# Fitting a helical minibinder to the edge of a methyltransferase

The surface covered by the binder is a patch of strands and neighbouring loops on a putative methyltransferase from Candidatus Karelsulcia muelleri. It mixes aromatic and aliphatic side chains with lysines and asparagines. The binder is a helical protein of 78 residues.

Target sequence, possibly one domain of the protein: MRKGFKDLRTTTDKAKEGMFNILENLIDIKNKNILELFCGSGNISYEFAYRGAKYILCVDLHIRYIKCNIKEFNYYKNIHVMKYDVFSFLRKKTIISYDLIFADPPYKITSDNIIFFIKMILKNKWIKKKGIIILEHSKKNFIKLNIVFKKYFLYRTIKYGYTFFSILELIN

Starting binder: DPEEIRDIFRKLEEYDIDPDFIFALAHYLAAELRKNNDAVYEVIAEELGLPEEELRKLPGDDKRLIRILFKGLKRLAR

All structures and outcomes here come from computation, and no affinity has been measured.

The binder's second helix supplies most of the starting contacts. Its Phe21 sits among the target's Met82, Tyr84, Phe89, Lys92 and Trp126, while its Tyr28 lies against Tyr55 and Ile96. The first helix leans on the target's Ile95. Each trial alters the reference, meaning the best design so far, and is compared with it.

## Trial 1: asparagine in place of Glu32

With asparagine in place of Glu32, the binder is far less likely to bind, by the model. Glu32, in the second helix, lies against the target's Lys54 and forms a salt bridge with it. Asparagine is shorter and neutral, and the variant has no reliable bound arrangement. The charge pair probably helps anchor this end of the helix.

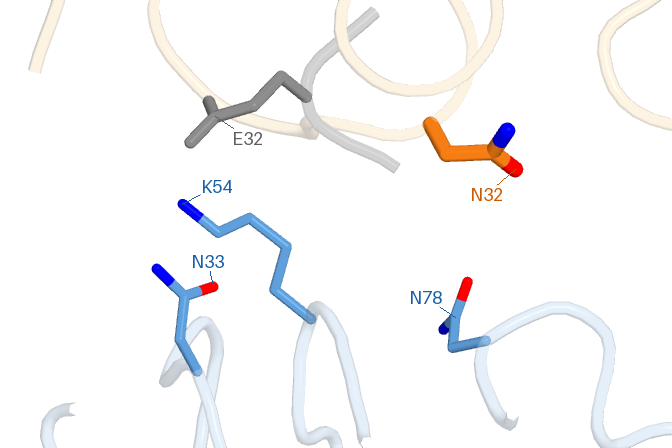
Asparagine in place of Glu32, overlaid on the reference pose near target Asn33, Lys54 and Asn78, with the old side chain gray, the new one orange and target residues blue. Each close-up shows one of several predicted models, with close polar atoms joined by dashes; the text counts only contacts that most of the models share.

## Trial 2: isoleucine in place of Asp18, tryptophan in place of Asp62

Isoleucine in place of Asp18, together with tryptophan in place of Asp62, is predicted to be very harmful. Asp18, in a binder loop, hydrogen-bonds to the target's Tyr84, which an isoleucine side chain cannot do. Asp62, in the fifth helix, rests against the target's Lys77, where tryptophan may be too bulky. No dependable complex emerges, and either change could be responsible.

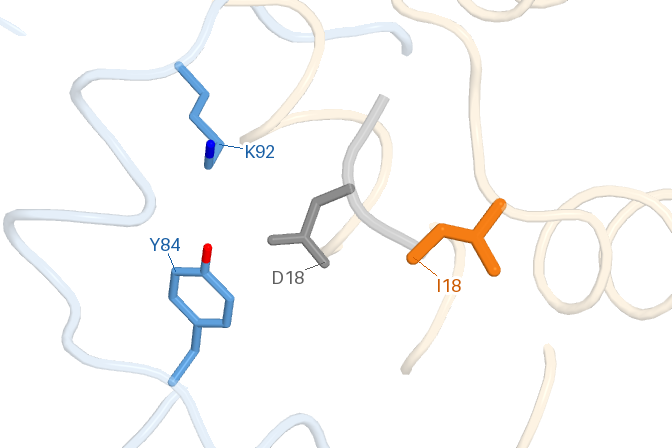
Isoleucine in place of Asp18, overlaid on the reference pose beside target Tyr84 and Lys92.

## Trial 3: arginine in place of Phe21, leucine in place of Asp62

A variant with arginine in place of Phe21 and leucine in place of Asp62 is much less likely to bind, by the model. Its position on the target becomes uncertain. Arginine would bring a positive charge into the largely nonpolar pocket around Phe21, close to the target's Lys92. That is a plausible cause, although leucine also removes a negative charge beside the target's Lys77.

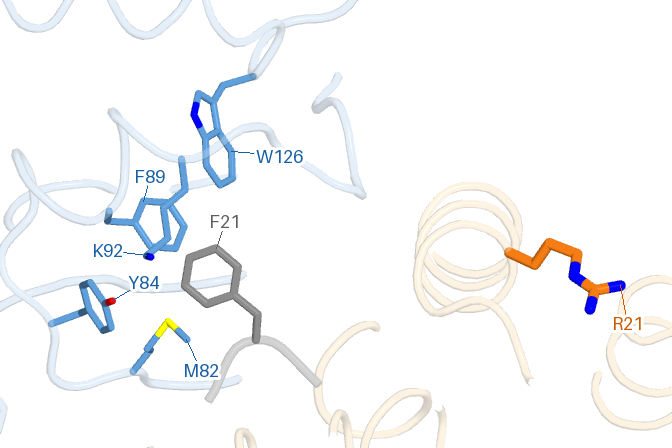
Arginine in place of Phe21, overlaid on the reference pose among target Met82, Tyr84, Phe89, Lys92 and Trp126.

## Trial 4: valine in place of Ile8, leucine in place of Tyr28

Putting valine in place of Ile8 and leucine in place of Tyr28 is predicted to be strongly harmful. Ile8, in the first helix, touches the target's Ile95, and Tyr28 covers Tyr55 and Ile96. Both replacements are smaller, so poorer filling of this surface may explain why the model cannot settle on a complex.

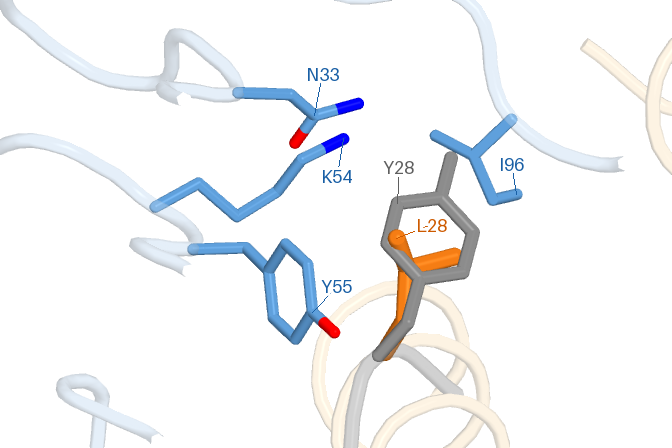
Leucine in place of Tyr28, with target Asn33, Lys54, Tyr55 and Ile96.

## Trial 5: phenylalanine in place of Glu4

Phenylalanine in place of Glu4 is predicted to be harmful. Near the start of the first helix, Glu4 forms a salt bridge with the target's Lys128. An uncharged ring cannot maintain it, and the binder's placement becomes unreliable, suggesting that even this peripheral charge pair contributes.

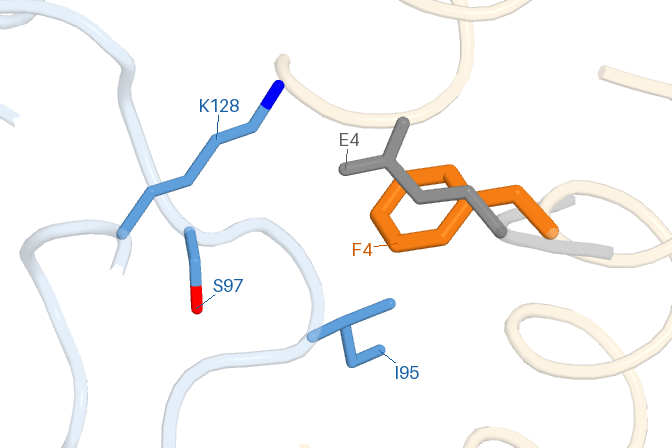
Phenylalanine in place of Glu4, with target Ile95, Ser97 and Lys128.

## Trial 6: phenylalanine in place of Leu12, glycine in place of Asp62

With phenylalanine in place of Leu12 and glycine in place of Asp62, the design is less likely to bind, by the model. Leu12, in the first helix, only grazes the target's Ile95. A ring there might crowd the binder's own packing, while glycine removes the side chain next to the target's Lys77 and tends to loosen helices. With no trustworthy complex to inspect, both explanations remain open.

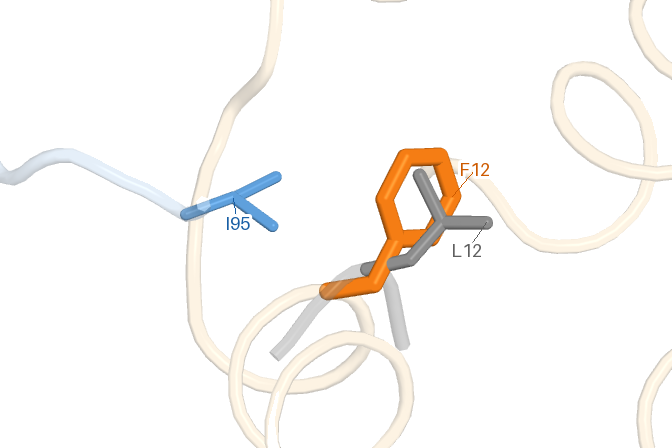
Phenylalanine in place of Leu12, beside target Ile95.

## Trial 7: glutamine in place of Asp62

Glutamine in place of Asp62 is predicted to be helpful, and this variant becomes the reference. The longer, neutral side chain still rests against the target's Lys77. The binder's Arg34 now contacts that lysine too and hydrogen-bonds to its backbone. The binder's Asp20 reaches Met82, while Phe21 loses touch with Tyr84. The benefit may therefore come from a small adjustment across the interface.

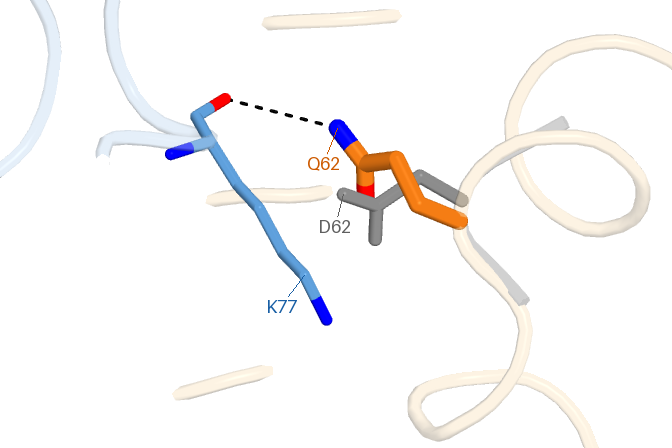
Glutamine in place of Asp62, beside target Lys77.

## Trial 8: leucine in place of Lys35

Leucine in place of Lys35 makes the design far less likely to bind, by the model. In the reference, this lysine, late in the second helix, hydrogen-bonds to the target's Asn31. Leucine has no polar tip, and no convincing complex forms. This edge of the site seems to suit a polar side chain.

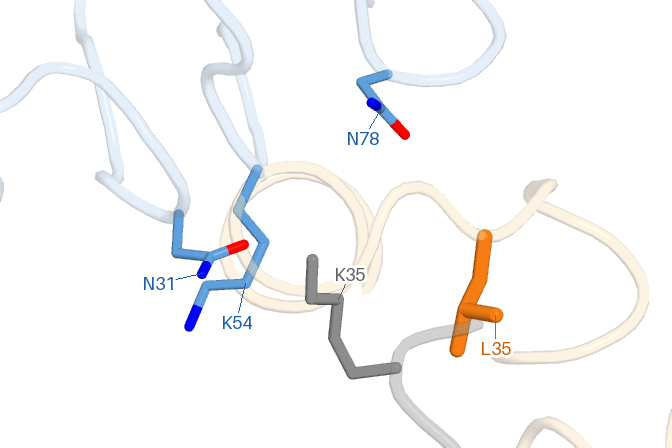
Leucine in place of Lys35, overlaid on the reference pose near target Asn31, Lys54 and Asn78.

## Trial 9: aspartate in place of Phe23, glutamine in place of Ala24

Aspartate in place of Phe23 and glutamine in place of Ala24 are together predicted to be helpful, and both are carried forward. In the second helix, Asp23 exchanges the ring's packing against the target's His80 for a hydrogen bond to it. Ala24 offers just a backbone hydrogen bond to the target's Tyr55. Gln24 keeps that bond, adds hydrogen bonds to Tyr55 and Tyr98, and lies against Leu57, His80 and Met82.

Glutamine appears to fill space that alanine leaves empty while pairing its amide with tyrosine hydroxyls, though its contribution is not isolated. Elsewhere, the binder's Asp18, Asp20 and Ala31 lose packing against Tyr84, Met82 and Lys54, respectively.

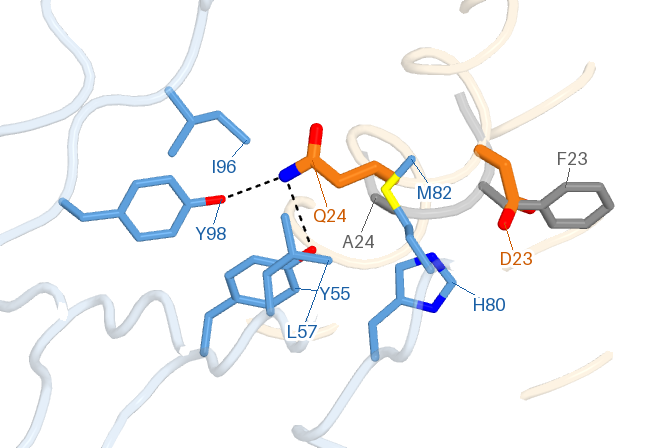
Glutamine in place of Ala24 and aspartate in place of Phe23, with target Tyr55, Leu57, His80, Met82, Ile96 and Tyr98.

## Trial 10: valine in place of Leu12, glutamine in place of Lys35

Given valine in place of Leu12 and glutamine in place of Lys35, the binder is more likely to bind, by the model, and becomes the new reference. Leu12 by now rests on the target's Ile95, which valine scarcely reaches. Gln35 stays against the target's Lys54 but gives up the hydrogen bond to Asn31, so that bond is evidently dispensable here. Unlike leucine, glutamine remains polar, and it may ease repulsion between the two lysines.

The binder's Leu25 gains contact with Ile95 and its Tyr28 a hydrogen bond to Asn33, while His27 loses one to His80. Neither change can be credited alone.

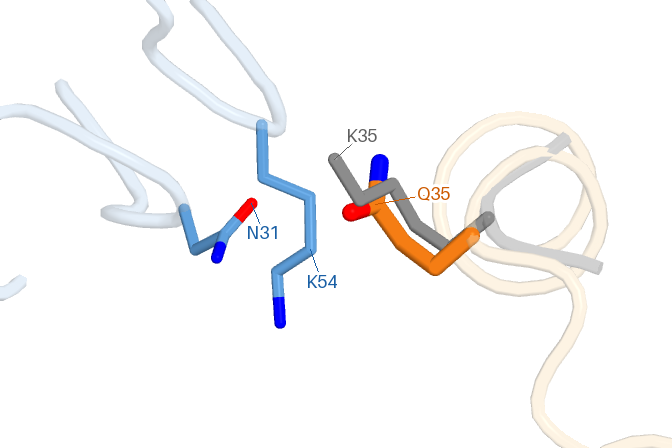
Glutamine in place of Lys35, with target Asn31 and Lys54.

## Trial 11: asparagine in place of Glu32

On the current reference, asparagine in place of Glu32 is predicted to be very harmful. Glu32 still forms its salt bridge with the target's Lys54, and without it the model again finds no secure placement. The intervening gains apparently cannot compensate for the lost charge and reach.

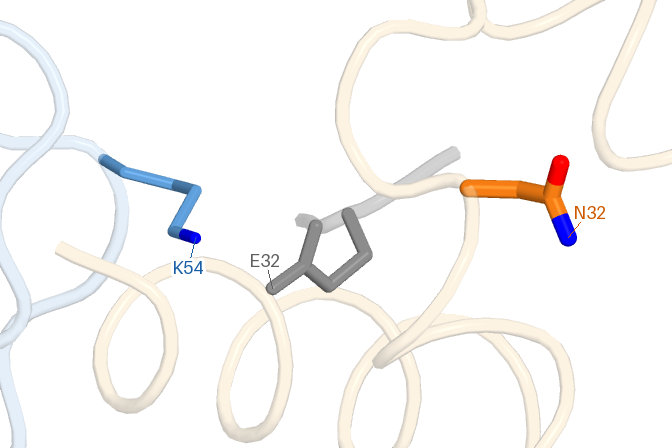
Asparagine in place of Glu32, overlaid on the reference pose beside target Lys54.

## Trial 12: proline in place of Ile17, valine in place of Pro59

The combination of proline in place of Ile17 and valine in place of Pro59 is predicted to be helpful, and both enter the reference. Pro17, in the loop before the second helix, keeps isoleucine's contact with the target's Ile95. Position 59, in the fourth helix, has no lasting target contact with either side chain. The binder's Asp18 loses a salt bridge to Lys92, and Phe21 loses contact with Trp126.

These contacts do not explain the gain. Proline may stiffen the loop, or removing a proline may steady the fourth helix.

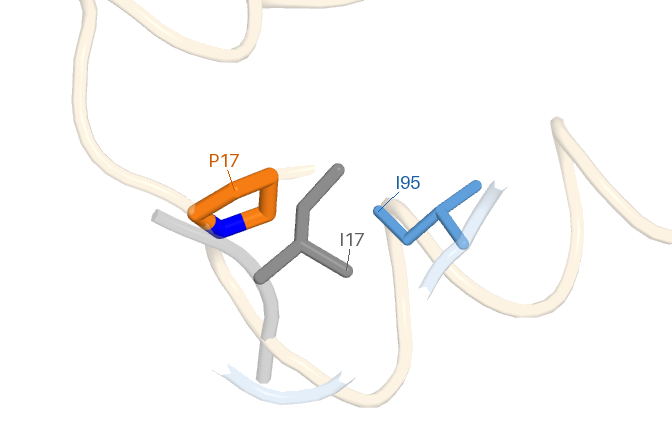
Proline in place of Ile17, beside target Ile95.

## Trial 13: glutamate in place of Leu25, leucine in place of Tyr28

Glutamate in place of Leu25, with leucine in place of Tyr28, leaves the design less likely to bind, by the model. In the second helix, Leu25 spans the target's Ile95 and Ile96, whereas Glu25 touches only Ile95 and brings charge to a greasy patch. Leu28 still meets Tyr55 and Ile96 but loses tyrosine's packing and hydrogen bond with Asn33. The binder's Pro17 also leaves Ile95. Either change could account for the decline.

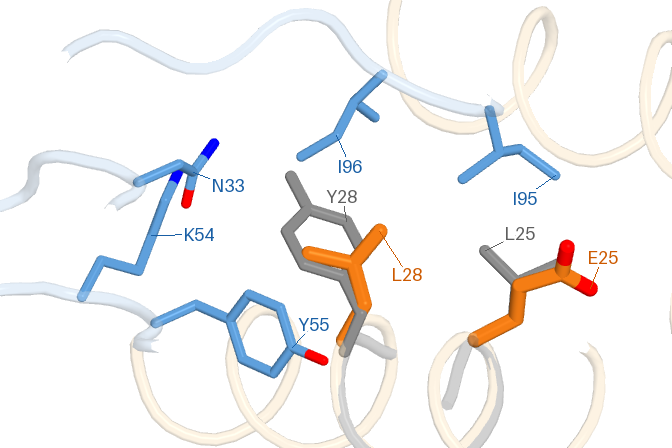
Leucine in place of Tyr28 and glutamate in place of Leu25, with target Asn33, Lys54, Tyr55, Ile95 and Ile96.

## Trial 14: leucine in place of Phe21, arginine in place of Gln62

Leucine in place of Phe21 and arginine in place of Gln62 are jointly predicted to be harmful. Phe21 currently touches the target's Met82, Tyr84, Phe89 and Lys92, of which leucine retains only Phe89 and Lys92. Arg62 lies against the target's Lys77, which Gln62 now merely brushes, and hydrogen-bonds to its backbone.

The binder's Asp18 trades its Tyr84 hydrogen bond for a salt bridge to Lys92, and Gln24 loses a hydrogen bond to Tyr55 and packing on His80. An underfilled pocket plausibly outweighs the gains at the edge.

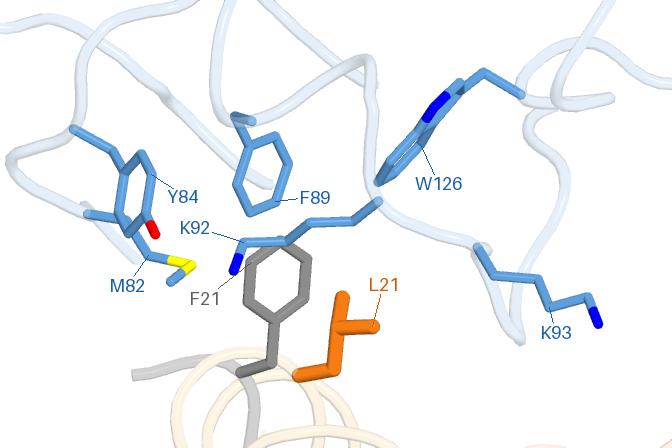
Leucine in place of Phe21, among target Met82, Tyr84, Phe89, Lys92, Lys93 and Trp126.

## Trial 15: tryptophan in place of Phe21, proline in place of Leu25

With tryptophan in place of Phe21 and proline in place of Leu25, the binder is less likely to bind, by the model. Trp21 keeps the target's Phe89 and Lys92 and reaches Trp126, but leaves Met82 and Tyr84. Pro25 retains Ile95, loses Ile96 and, lacking a backbone NH, may distort the second helix.

The binder's Gln24 loses its backbone hydrogen bond to Tyr55, while Asp18 and Asp20 lose their contacts with Tyr84. New contacts from the binder's Val12 to Ile95, Gln24 to Ile96 and Gln62 to the Lys77 backbone apparently fail to compensate.

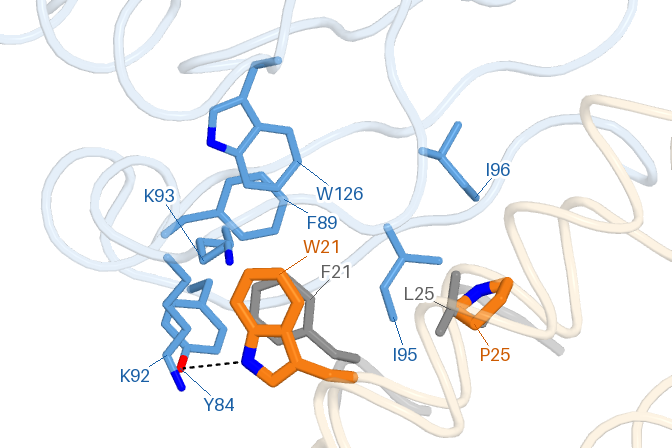
Tryptophan in place of Phe21 and proline in place of Leu25, with target Tyr84, Phe89, Lys92, Lys93, Ile95, Ile96 and Trp126.

## The resulting design

The best design is the one from trial 12, carrying Val12, Pro17, Asp23, Gln24, Gln35, Val59 and Gln62. By the model, it is far more likely to bind than the starting binder, and its interface is predicted with confidence.

Final binder: DPEEIRDIFRKVEEYDPDPDFIDQLAHYLAAELRQNNDAVYEVIAEELGLPEEELRKLVGDQKRLIRILFKGLKRLAR

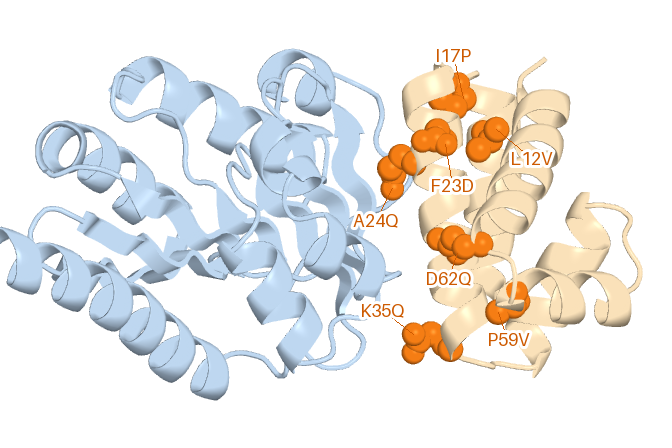
The whole final complex, with the target pale blue, the binder pale orange and side chains that differ from the start as orange spheres.

## What this target wants from a binder

The predictions favor an interface carried by the binder's second helix. Phenylalanine at 21 fits among the target's Met82, Tyr84, Phe89 and Lys92. Glutamine at 24 pairs with Tyr55 and Tyr98, leucine at 25 covers Ile95 and Ile96, and tyrosine at 28 combines packing on Tyr55 and Ile96 with a hydrogen bond to Asn33. These preferences come from paired changes and are individually tentative.

The clearest single preference is for glutamate at binder position 32, opposite the target's Lys54. Around the rim, the predictions favor keeping Glu4 and Asp18, using polar glutamines at 35 and 62, and holding Ile8 and Pro17 against the target's Ile95.

They argue against removing the charge at 4 or 32 and against leucine at 35. With less certainty, they also disfavor charge in the nonpolar sites at 21 and 25, a smaller or larger side chain at 21, leucine at 28, and proline in the middle of the second helix.